# Reshaping a Minibinder Against a Paraburkholderia Antitoxin-Like Protein

The target is the Antitoxin Xre/MbcA/ParS-like toxin-binding domain-containing protein from Paraburkholderia, and the binder is a 91-residue minibinder.

Target sequence: MAGLENYYAGDESWDNLEKLALKEYKDVPEVREISARLGENLGLACVIYATIGCGGAEWLDQKVPVLDDLRPLDCINDPVLIKRLREALMRFPV

Starting binder: MSKLEKLKELLERAFRMESDVGTNGAFELLNLLRELKKSAKDDKEFLKLLSEFEEVYESFKYNMFSDIKKGKEEYKKAQKIIEKMEKLKSQ

In silico complex, binder last:
Amino acid sequence: MAGLENYYAGDESWDNLEKLALKEYKDVPEVREISARLGENLGLACVIYATIGCGGAEWLDQKVPVLDDLRPLDCINDPVLIKRLREALMRFPV
Amino acid sequence: MSKLEKLKELLERAFRMESDVGTNGAFELLNLLRELKKSAKDDKEFLKLLSEFEEVYESFKYNMFSDIKKGKEEYKKAQKIIEKMEKLKSQ
């Protein structure tokens, strides 16, 4: 069965969400922690915070059902799995 | 569509995680909540319900990605808060 990465809305949609999330959340203290754990990826950190909210840093280590029980941290260094993570984040209204 | 009806629709879309919603209307929920706060002015009872909704929605967001059973419970709680806000507006 195909995962969410096969339904990825595309880089334009992601870049738009990331841009807006950066504008809203780049100065939030927890976002800085999330970014560091992602390997200094402030844009993704802002989107995670926008979607998950408080506790987003701890969420990075949790198995996530919509990611087929992968952790978010399992997705960030794989070009296919990053699309799975991005699509999951894009489907939740913020 | 009224703002509270739109809020209910956005809550349902979040719960279903629909494939076609994507990032169209990014930050639509945040902007709607800001509009609701602005239009409430000095209505303390409505503002209290809105604050409750925000707290429940925060937990709901987390749990839909973590503990689906708890996320479902929070979805129902959020729906009831919207219903309370709807009743206030109809009085």

Every structure and every outcome below was computed from models of the target and binder together; none was measured.

## Step 1: arginine 13 to glycine, leucine 29 to arginine

The starting design was the first working design. With both substitutions made, the variant ranked lower, so the working design was kept. In that design, Leu29, on the binder's second helix, rested against the target's Val94, while Arg13, on the first helix, only grazed the target's Pro93. The variant gave no reliable placement on the target, so its new contacts cannot be read. A likely factor is that arginine put a charge where a nonpolar side chain had met nonpolar Val94, though the loss of Arg13 may have mattered too.

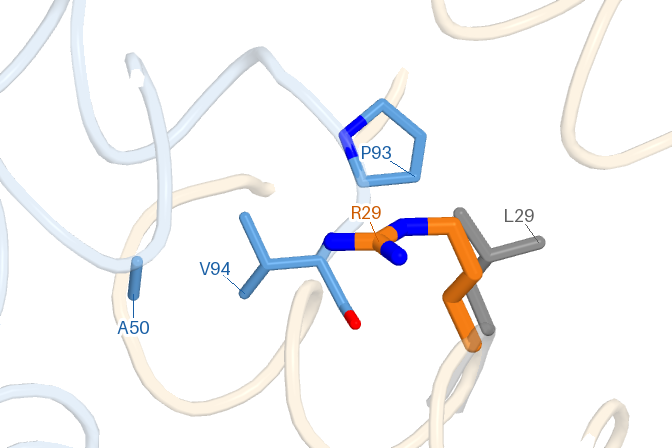
Close-up of leucine 29 to arginine, with the old side chain in gray, the new one in orange and the target's Ala50, Pro93 and Val94 in blue. Dashes in these pictures mark polar contacts in a single prediction; only those that persist from model to model count as bonds in the text.

## Step 2: asparagine 24 to glycine

This single substitution left the ranking about where it was, and the working design did not change. Asn24 sat in the loop between the binder's first two helices and had no lasting contact with the target; neither did the glycine. Removing a side chain that touches nothing would be expected to matter little. The one recorded loss was elsewhere, where the binder's Met17 no longer rested on the target's Phe92, and the computed ranking barely registered it.

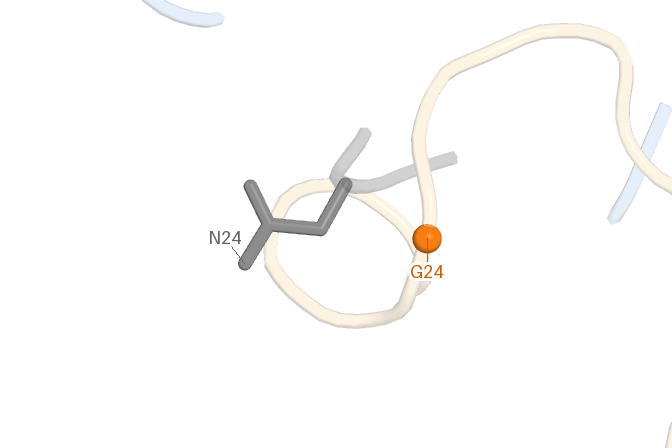
Close-up of asparagine 24 to glycine, where no target residue lies close enough to be drawn.

## Step 3: arginine 13 to glutamate, phenylalanine 27 to leucine

Computed binding went down for this pair, and the working design stood. Phe27, in the same loop, was the binder's most richly surrounded side chain, touching the target's Leu20, Ala21, Glu24, Tyr25, Ala50 and Val94. Leucine is also nonpolar, but it is smaller and lacks the aromatic ring, so it probably filled that pocket less well. The change at position 13 reversed a charge near Pro93 and may have contributed. The variant's placement was too uncertain to show which contacts survived.

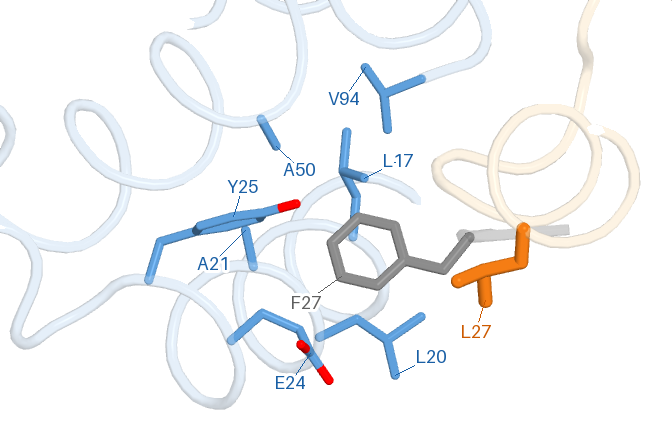
Close-up of phenylalanine 27 to leucine, with the target's Leu17, Leu20, Ala21, Glu24, Tyr25, Ala50 and Val94.

## Step 4: methionine 17 to lysine, tyrosine 57 to glutamine

The double variant was predicted to weaken binding, and it was not carried forward. Both original side chains met the target's Phe92: Met17 from the loop after the first helix, and Tyr57 from the third helix. Tyr57 also formed a hydrogen bond to the backbone of Pro93. Lysine and glutamine are both more polar than the residues they replaced, which plausibly suited an aromatic neighbor poorly. No trustworthy pose emerged, and the two effects cannot be separated.

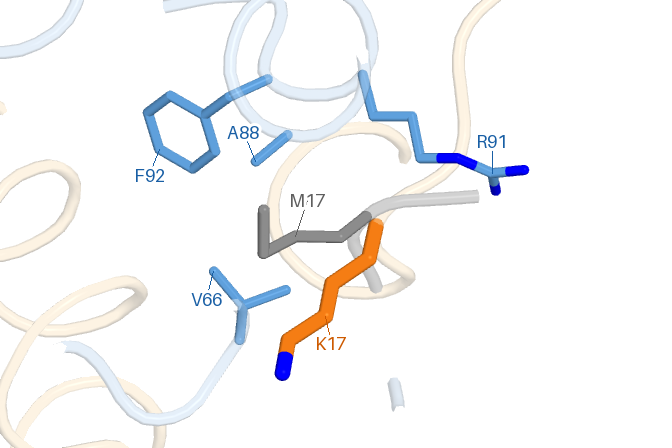
Close-up of methionine 17 to lysine, with the target's Val66, Ala88, Arg91 and Phe92.

## Step 5: alanine 26 to leucine, serine 66 to aspartate

Together these substitutions were expected to hurt, and the working design remained as it was. Ala26, next to Phe27 in the loop, made only slight contact with the target's Leu17 and Leu20. Ser66, in the loop after the third helix, hydrogen-bonded to the target's Gln62. Leucine is nonpolar, like its neighbors here, but it is bulkier than alanine and may have crowded a tight spot. Aspartate brought a negative charge to the other site. With no dependable pose, neither change can be singled out.

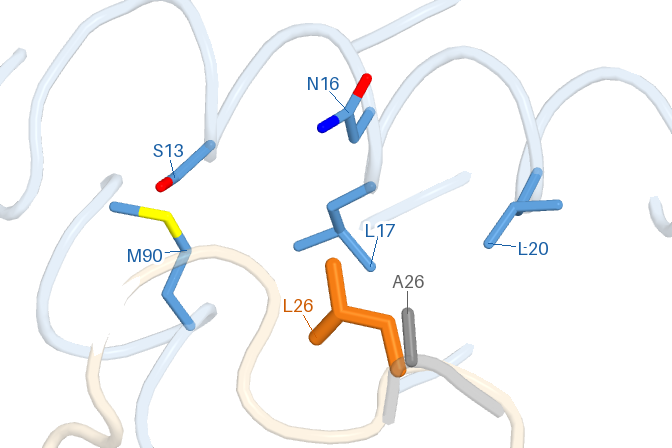
Close-up of alanine 26 to leucine, with the target's Ser13, Asn16, Leu17, Leu20 and Met90.

## Step 6: leucine 10 to isoleucine, leucine 29 to tyrosine

This variant also ranked lower, leaving the working design in place. Leu10, on the first helix, was at the fringe of the target's Pro93, and Leu29 lay against Val94. Isoleucine is close to leucine in size and polarity, whereas tyrosine is much larger and carries a hydroxyl group. The bulk of Tyr29 is therefore the more likely difficulty, but that is only an inference, since the pair was never split and the model could not place the variant with confidence.

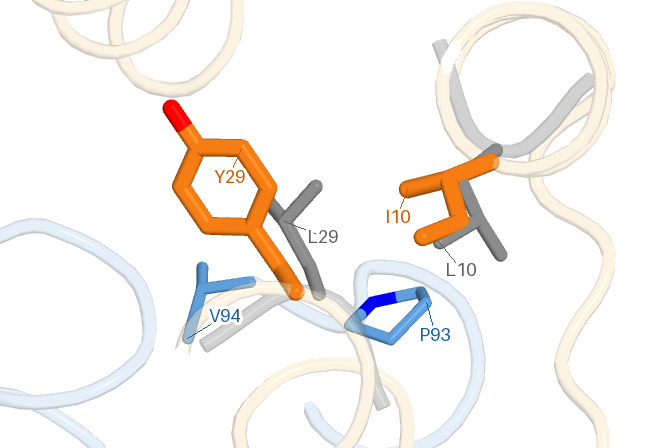
Close-up of leucine 29 to tyrosine and leucine 10 to isoleucine, with the target's Pro93 and Val94.

## Step 7: leucine 10 to phenylalanine, methionine 64 to leucine

The outcome was again a lower rank, and nothing was carried forward. Met64, on the third helix, touched the target's Phe92, while Leu10 brushed Pro93. Both replacements kept the surface nonpolar, so lost greasiness is not the explanation. Changes in size and shape may be, with phenylalanine larger than the leucine it replaced. The model offered no firm pose against which to check this.

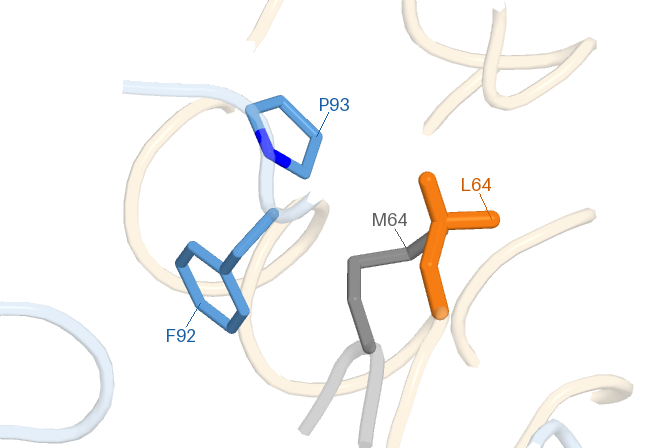
Close-up of methionine 64 to leucine, with the target's Phe92 and Pro93.

## Step 8: leucine 10 to glycine, arginine 34 to asparagine

Computed binding went down here as well, and the working design was retained. Arg34, on the second helix, had formed a salt bridge with the target's Glu24. Asparagine is uncharged and cannot replace that attraction, which probably accounts for part of the loss. Glycine at position 10 also removed a nonpolar side chain near Pro93, so the blame may be shared. The variant's position on the target was not resolved.

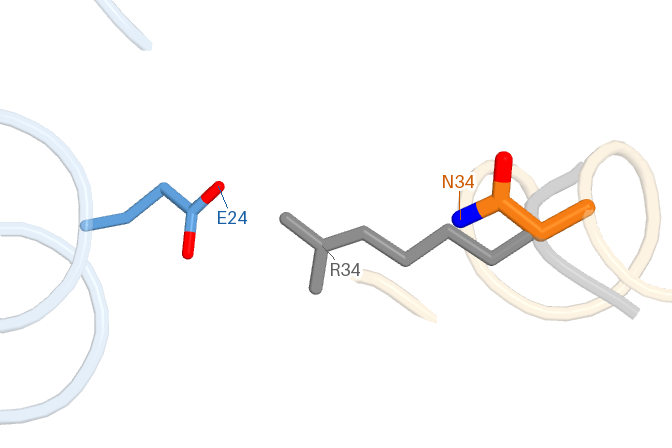
Close-up of arginine 34 to asparagine, with the target's Glu24.

## Step 9: arginine 13 to glutamine, serine 19 to leucine

This pair came out about level with the working design, which was kept. Ser19, in the loop after the first helix, had only skimmed the target's Glu87 and Arg91; Leu19 settled against Pro93, one nonpolar group beside another. Gln13 shifted to faint contact with Arg91. Meanwhile Leu29 lost its contact with Val94, and the hydrogen bonds from Glu58 to the backbone of Cys54 and from Ser66 to Gln62 disappeared. The gain and the losses may simply have offset each other.

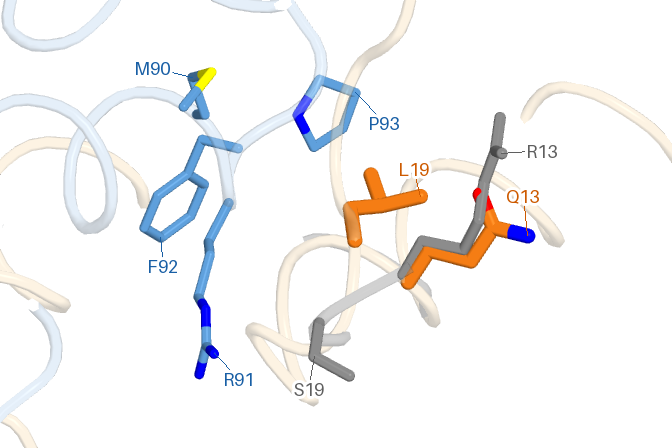
Close-up of serine 19 to leucine and arginine 13 to glutamine, with the target's Met90, Arg91, Phe92 and Pro93.

## Step 10: tyrosine 57 to phenylalanine

This lone substitution ranked higher, and the variant became the new working design. The contacts do not explain why. Tyr57 had touched Phe92 and hydrogen-bonded to the backbone of Pro93, whereas Phe57 kept no lasting contact with the target. Leu29's contact with Val94 and Glu58's hydrogen bond to the backbone of Cys54 were lost too. The two side chains differ only by a hydroxyl group, so the model evidently did not need it, or its hydrogen bond, at this position.

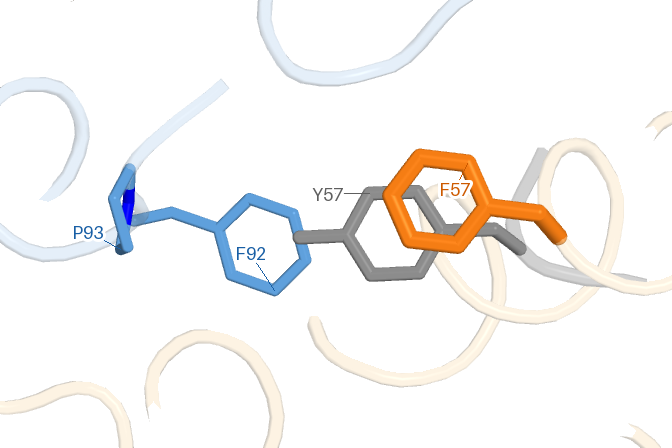
Close-up of tyrosine 57 to phenylalanine, with the target's Phe92 and Pro93.

## Step 11: methionine 17 to phenylalanine, leucine 29 to valine

With both changes in place, binding was predicted to strengthen, and the pair was carried forward. Met17 had touched Phe92; Phe17 touched both Arg91 and Phe92. Leu29, by now only grazing Val94, gave way to a valine that rested on it firmly. An aromatic ring beside Phe92 and a compact nonpolar side chain beside Val94 both fit their surroundings, which may be why the pair did well. Lys61 lost its contact with Ile52. How much each substitution contributed is unknown.

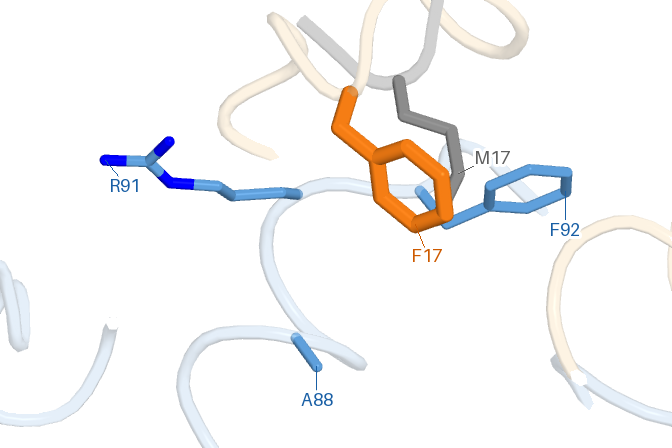
Close-up of methionine 17 to phenylalanine, with the target's Ala88, Arg91 and Phe92.

## Step 12: serine 19 to proline

On its own, this substitution was expected to help, and it entered the working design. Ser19 had shared a backbone-to-backbone hydrogen bond with the target's Arg91 and touched Pro93. Pro19 had neither contact and rested on Arg91 instead. On paper that looks like a loss, so the contacts do not account for the better rank. Nonpolar character alone is not a convincing answer either, because leucine at this position, tested alongside a change at position 13, had made no clear difference.

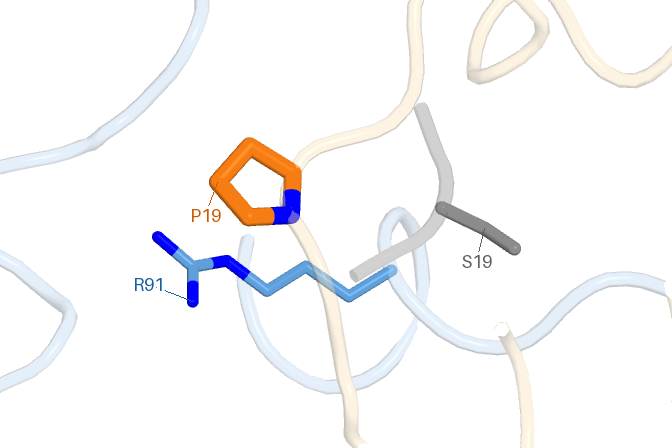
Close-up of serine 19 to proline, with the target's Arg91.

## Step 13: phenylalanine 17 to lysine, phenylalanine 27 to glycine

The double variant ranked far lower, and the working design was untouched. By this point Phe17 touched Val66 and Phe92, and its backbone hydrogen-bonded to Arg91. Phe27 still filled its pocket among Leu20, Ala21, Glu24, Tyr25, Ala50 and Val94. The pair of edits removed two aromatic rings at once, leaving a charged chain in one place and no side chain in the other, a plausible cause of the large drop. No reliable pose remained, and the share due to each is unknown.

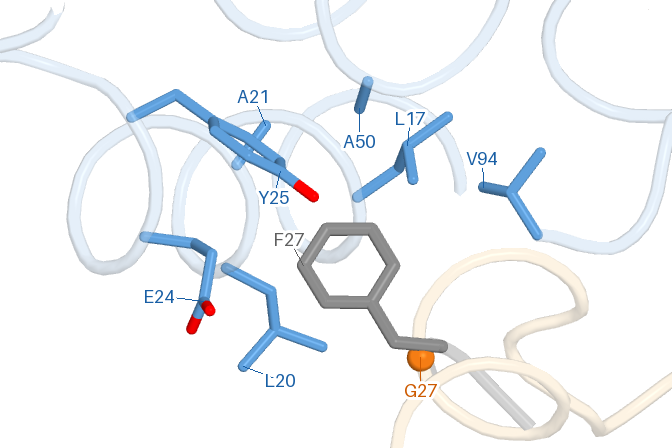
Close-up of phenylalanine 27 to glycine, with the target's Leu17, Leu20, Ala21, Glu24, Tyr25, Ala50 and Val94.

## Step 14: glycine 25 to phenylalanine, serine 66 to glycine

Computed binding fell sharply, and neither substitution was kept. Gly25, in the loop beside Ala26, had made no lasting contact; Phe25 gained one with Pro93. Gly66, with no side chain to hydrogen-bond to Gln62, merely skimmed Pro65. That lost bond is unlikely to be the whole story, since it had also vanished in step 9 without a clear penalty. A large ring in place of glycine may have strained the loop, but the contacts do not prove it.

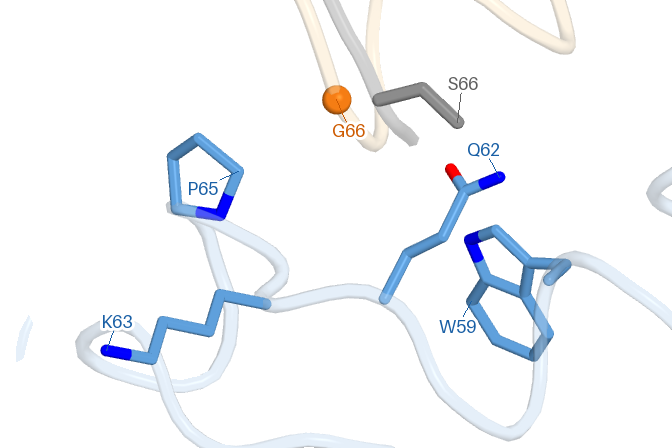
Close-up of serine 66 to glycine, with the target's Trp59, Gln62, Lys63 and Pro65.

## Step 15: leucine 10 to phenylalanine, glutamate 58 to arginine

This combination was predicted to weaken binding greatly, so the working design carried on unchanged. Neither original side chain did much at the interface: Leu10 grazed Pro93, and Glu58, on the third helix, grazed Gly53. Such faint contacts do not explain so large a fall. The added bulk at position 10 and the reversed charge at position 58 are both possible causes, and the variant had no dependable pose to help decide between them.

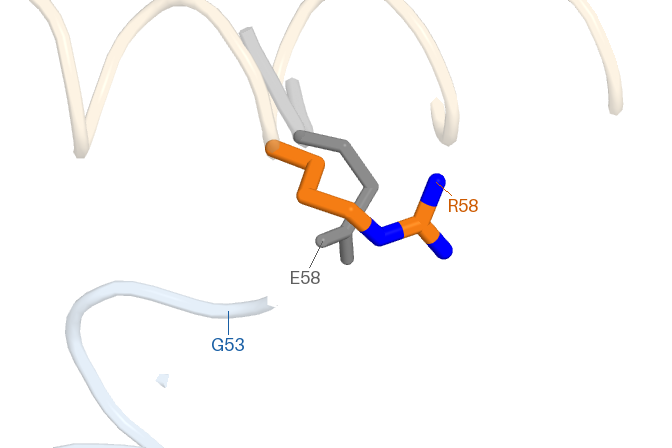
Close-up of glutamate 58 to arginine, with the target's Gly53.

## Step 16: leucine 30 to arginine, arginine 34 to glutamate

The pair ranked higher and became the working design. Before it, Arg34 held the salt bridge with the target's Glu24, and Leu30 contributed a backbone-to-backbone hydrogen bond with Val94. Afterward, Arg30 kept that backbone bond, took over the salt bridge and added a hydrogen bond to Tyr25, while Glu34 made no lasting contact. The positive charge facing Glu24 had moved rather than vanished, and the extra bond to Tyr25 may have helped. In exchange, Phe27 lost contact with Ala21 and Val94, and Lys61 lost its hydrogen bond to the backbone of Ala50.

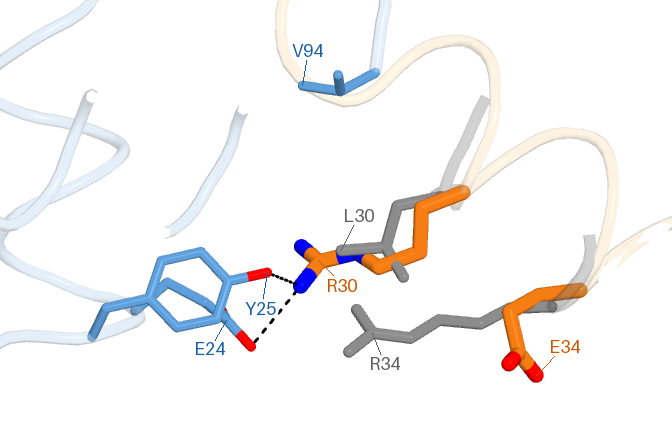
Close-up of leucine 30 to arginine and arginine 34 to glutamate, with the target's Glu24, Tyr25 and Val94.

## Step 17: alanine 26 to proline, arginine 30 to leucine

This variant ranked far lower, and the working design stayed put. Pro26 touched Leu17 as well as Leu20, and several contacts returned: Phe27 with Val94, Lys61 with the backbone of Ala50, and Ser66 with Gln62. But Leu30 kept only the backbone bond with Val94, giving up the salt bridge with Glu24 and the hydrogen bond to Tyr25. With Glu34 now in place, Arg34 was no longer there to pair with Glu24, which probably weighed heavily, though proline 26 may also have done harm.

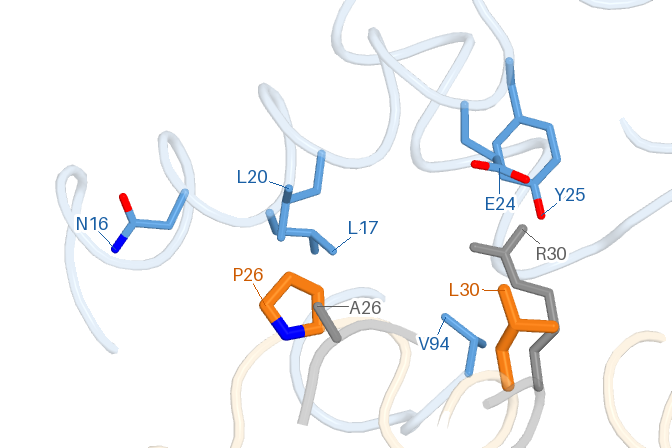
Close-up of arginine 30 to leucine and alanine 26 to proline, with the target's Asn16, Leu17, Leu20, Glu24, Tyr25 and Val94.

## The final design

The best design overall was the one reached at step 16. It ranked far higher than the starting design and carried phenylalanine 17, proline 19, valine 29, arginine 30, glutamate 34 and phenylalanine 57.

Final binder: MSKLEKLKELLERAFRFEPDVGTNGAFEVRNLLEELKKSAKDDKEFLKLLSEFEEVFESFKYNMFSDIKKGKEEYKKAQKIIEKMEKLKSQ

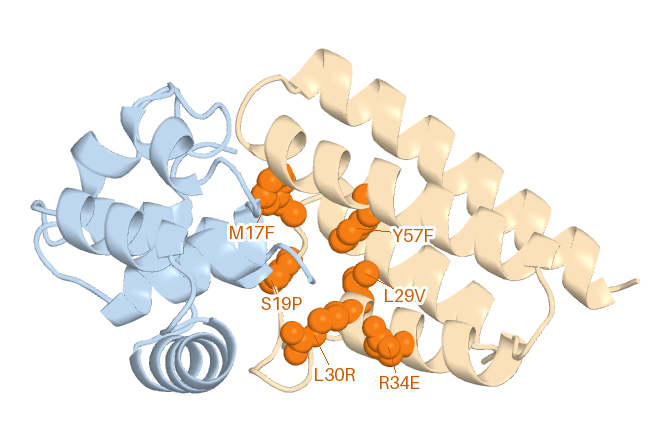
The whole final complex, with the target in pale blue, the binder in pale orange and the side chains that differ from the start shown as orange spheres.

## What this target wants from a binder

The predictions favor a large aromatic side chain at binder position 27, set among the target's Leu20, Glu24, Tyr25 and Ala50. Leucine and glycine there both appeared in variants that ranked lower, though never alone. They also favor a nonpolar, preferably aromatic, residue at position 17, near Val66, Arg91 and Phe92; lysine featured in two losing pairs.

Glu24 appears to want a positive partner. Arginine could serve from position 34 or position 30, and both variants that left Glu24 without one ranked lower, each with a second change involved. At position 29, beside Pro93 and Val94, a modest nonpolar side chain looks safest: valine was part of a gain, while arginine and tyrosine were parts of losses.

Two preferences rest on single substitutions: phenylalanine over tyrosine at position 57, and proline over serine at position 19. The contacts explain neither, so they are best treated as observations rather than rules.

On the third helix, Phe60, Lys61, Tyr62 and Phe65 were never changed, and they carry much of the final modelled interface. Phe65 is the most connected, reaching Trp59, Val66 and Phe92 among others, so the predictions give no reason to disturb them. Met64 is also worth keeping, since its one replacement, leucine, was in a losing pair.

More tentatively, leucine is the prudent choice at position 10, because every pair that altered it ranked lower. Added bulk at positions 25 and 26 and a reversed charge at position 58 are best avoided, with the caution that none was tested alone. A new contact is also no guarantee: Phe25 and Pro26 each gained one in variants that fell far behind.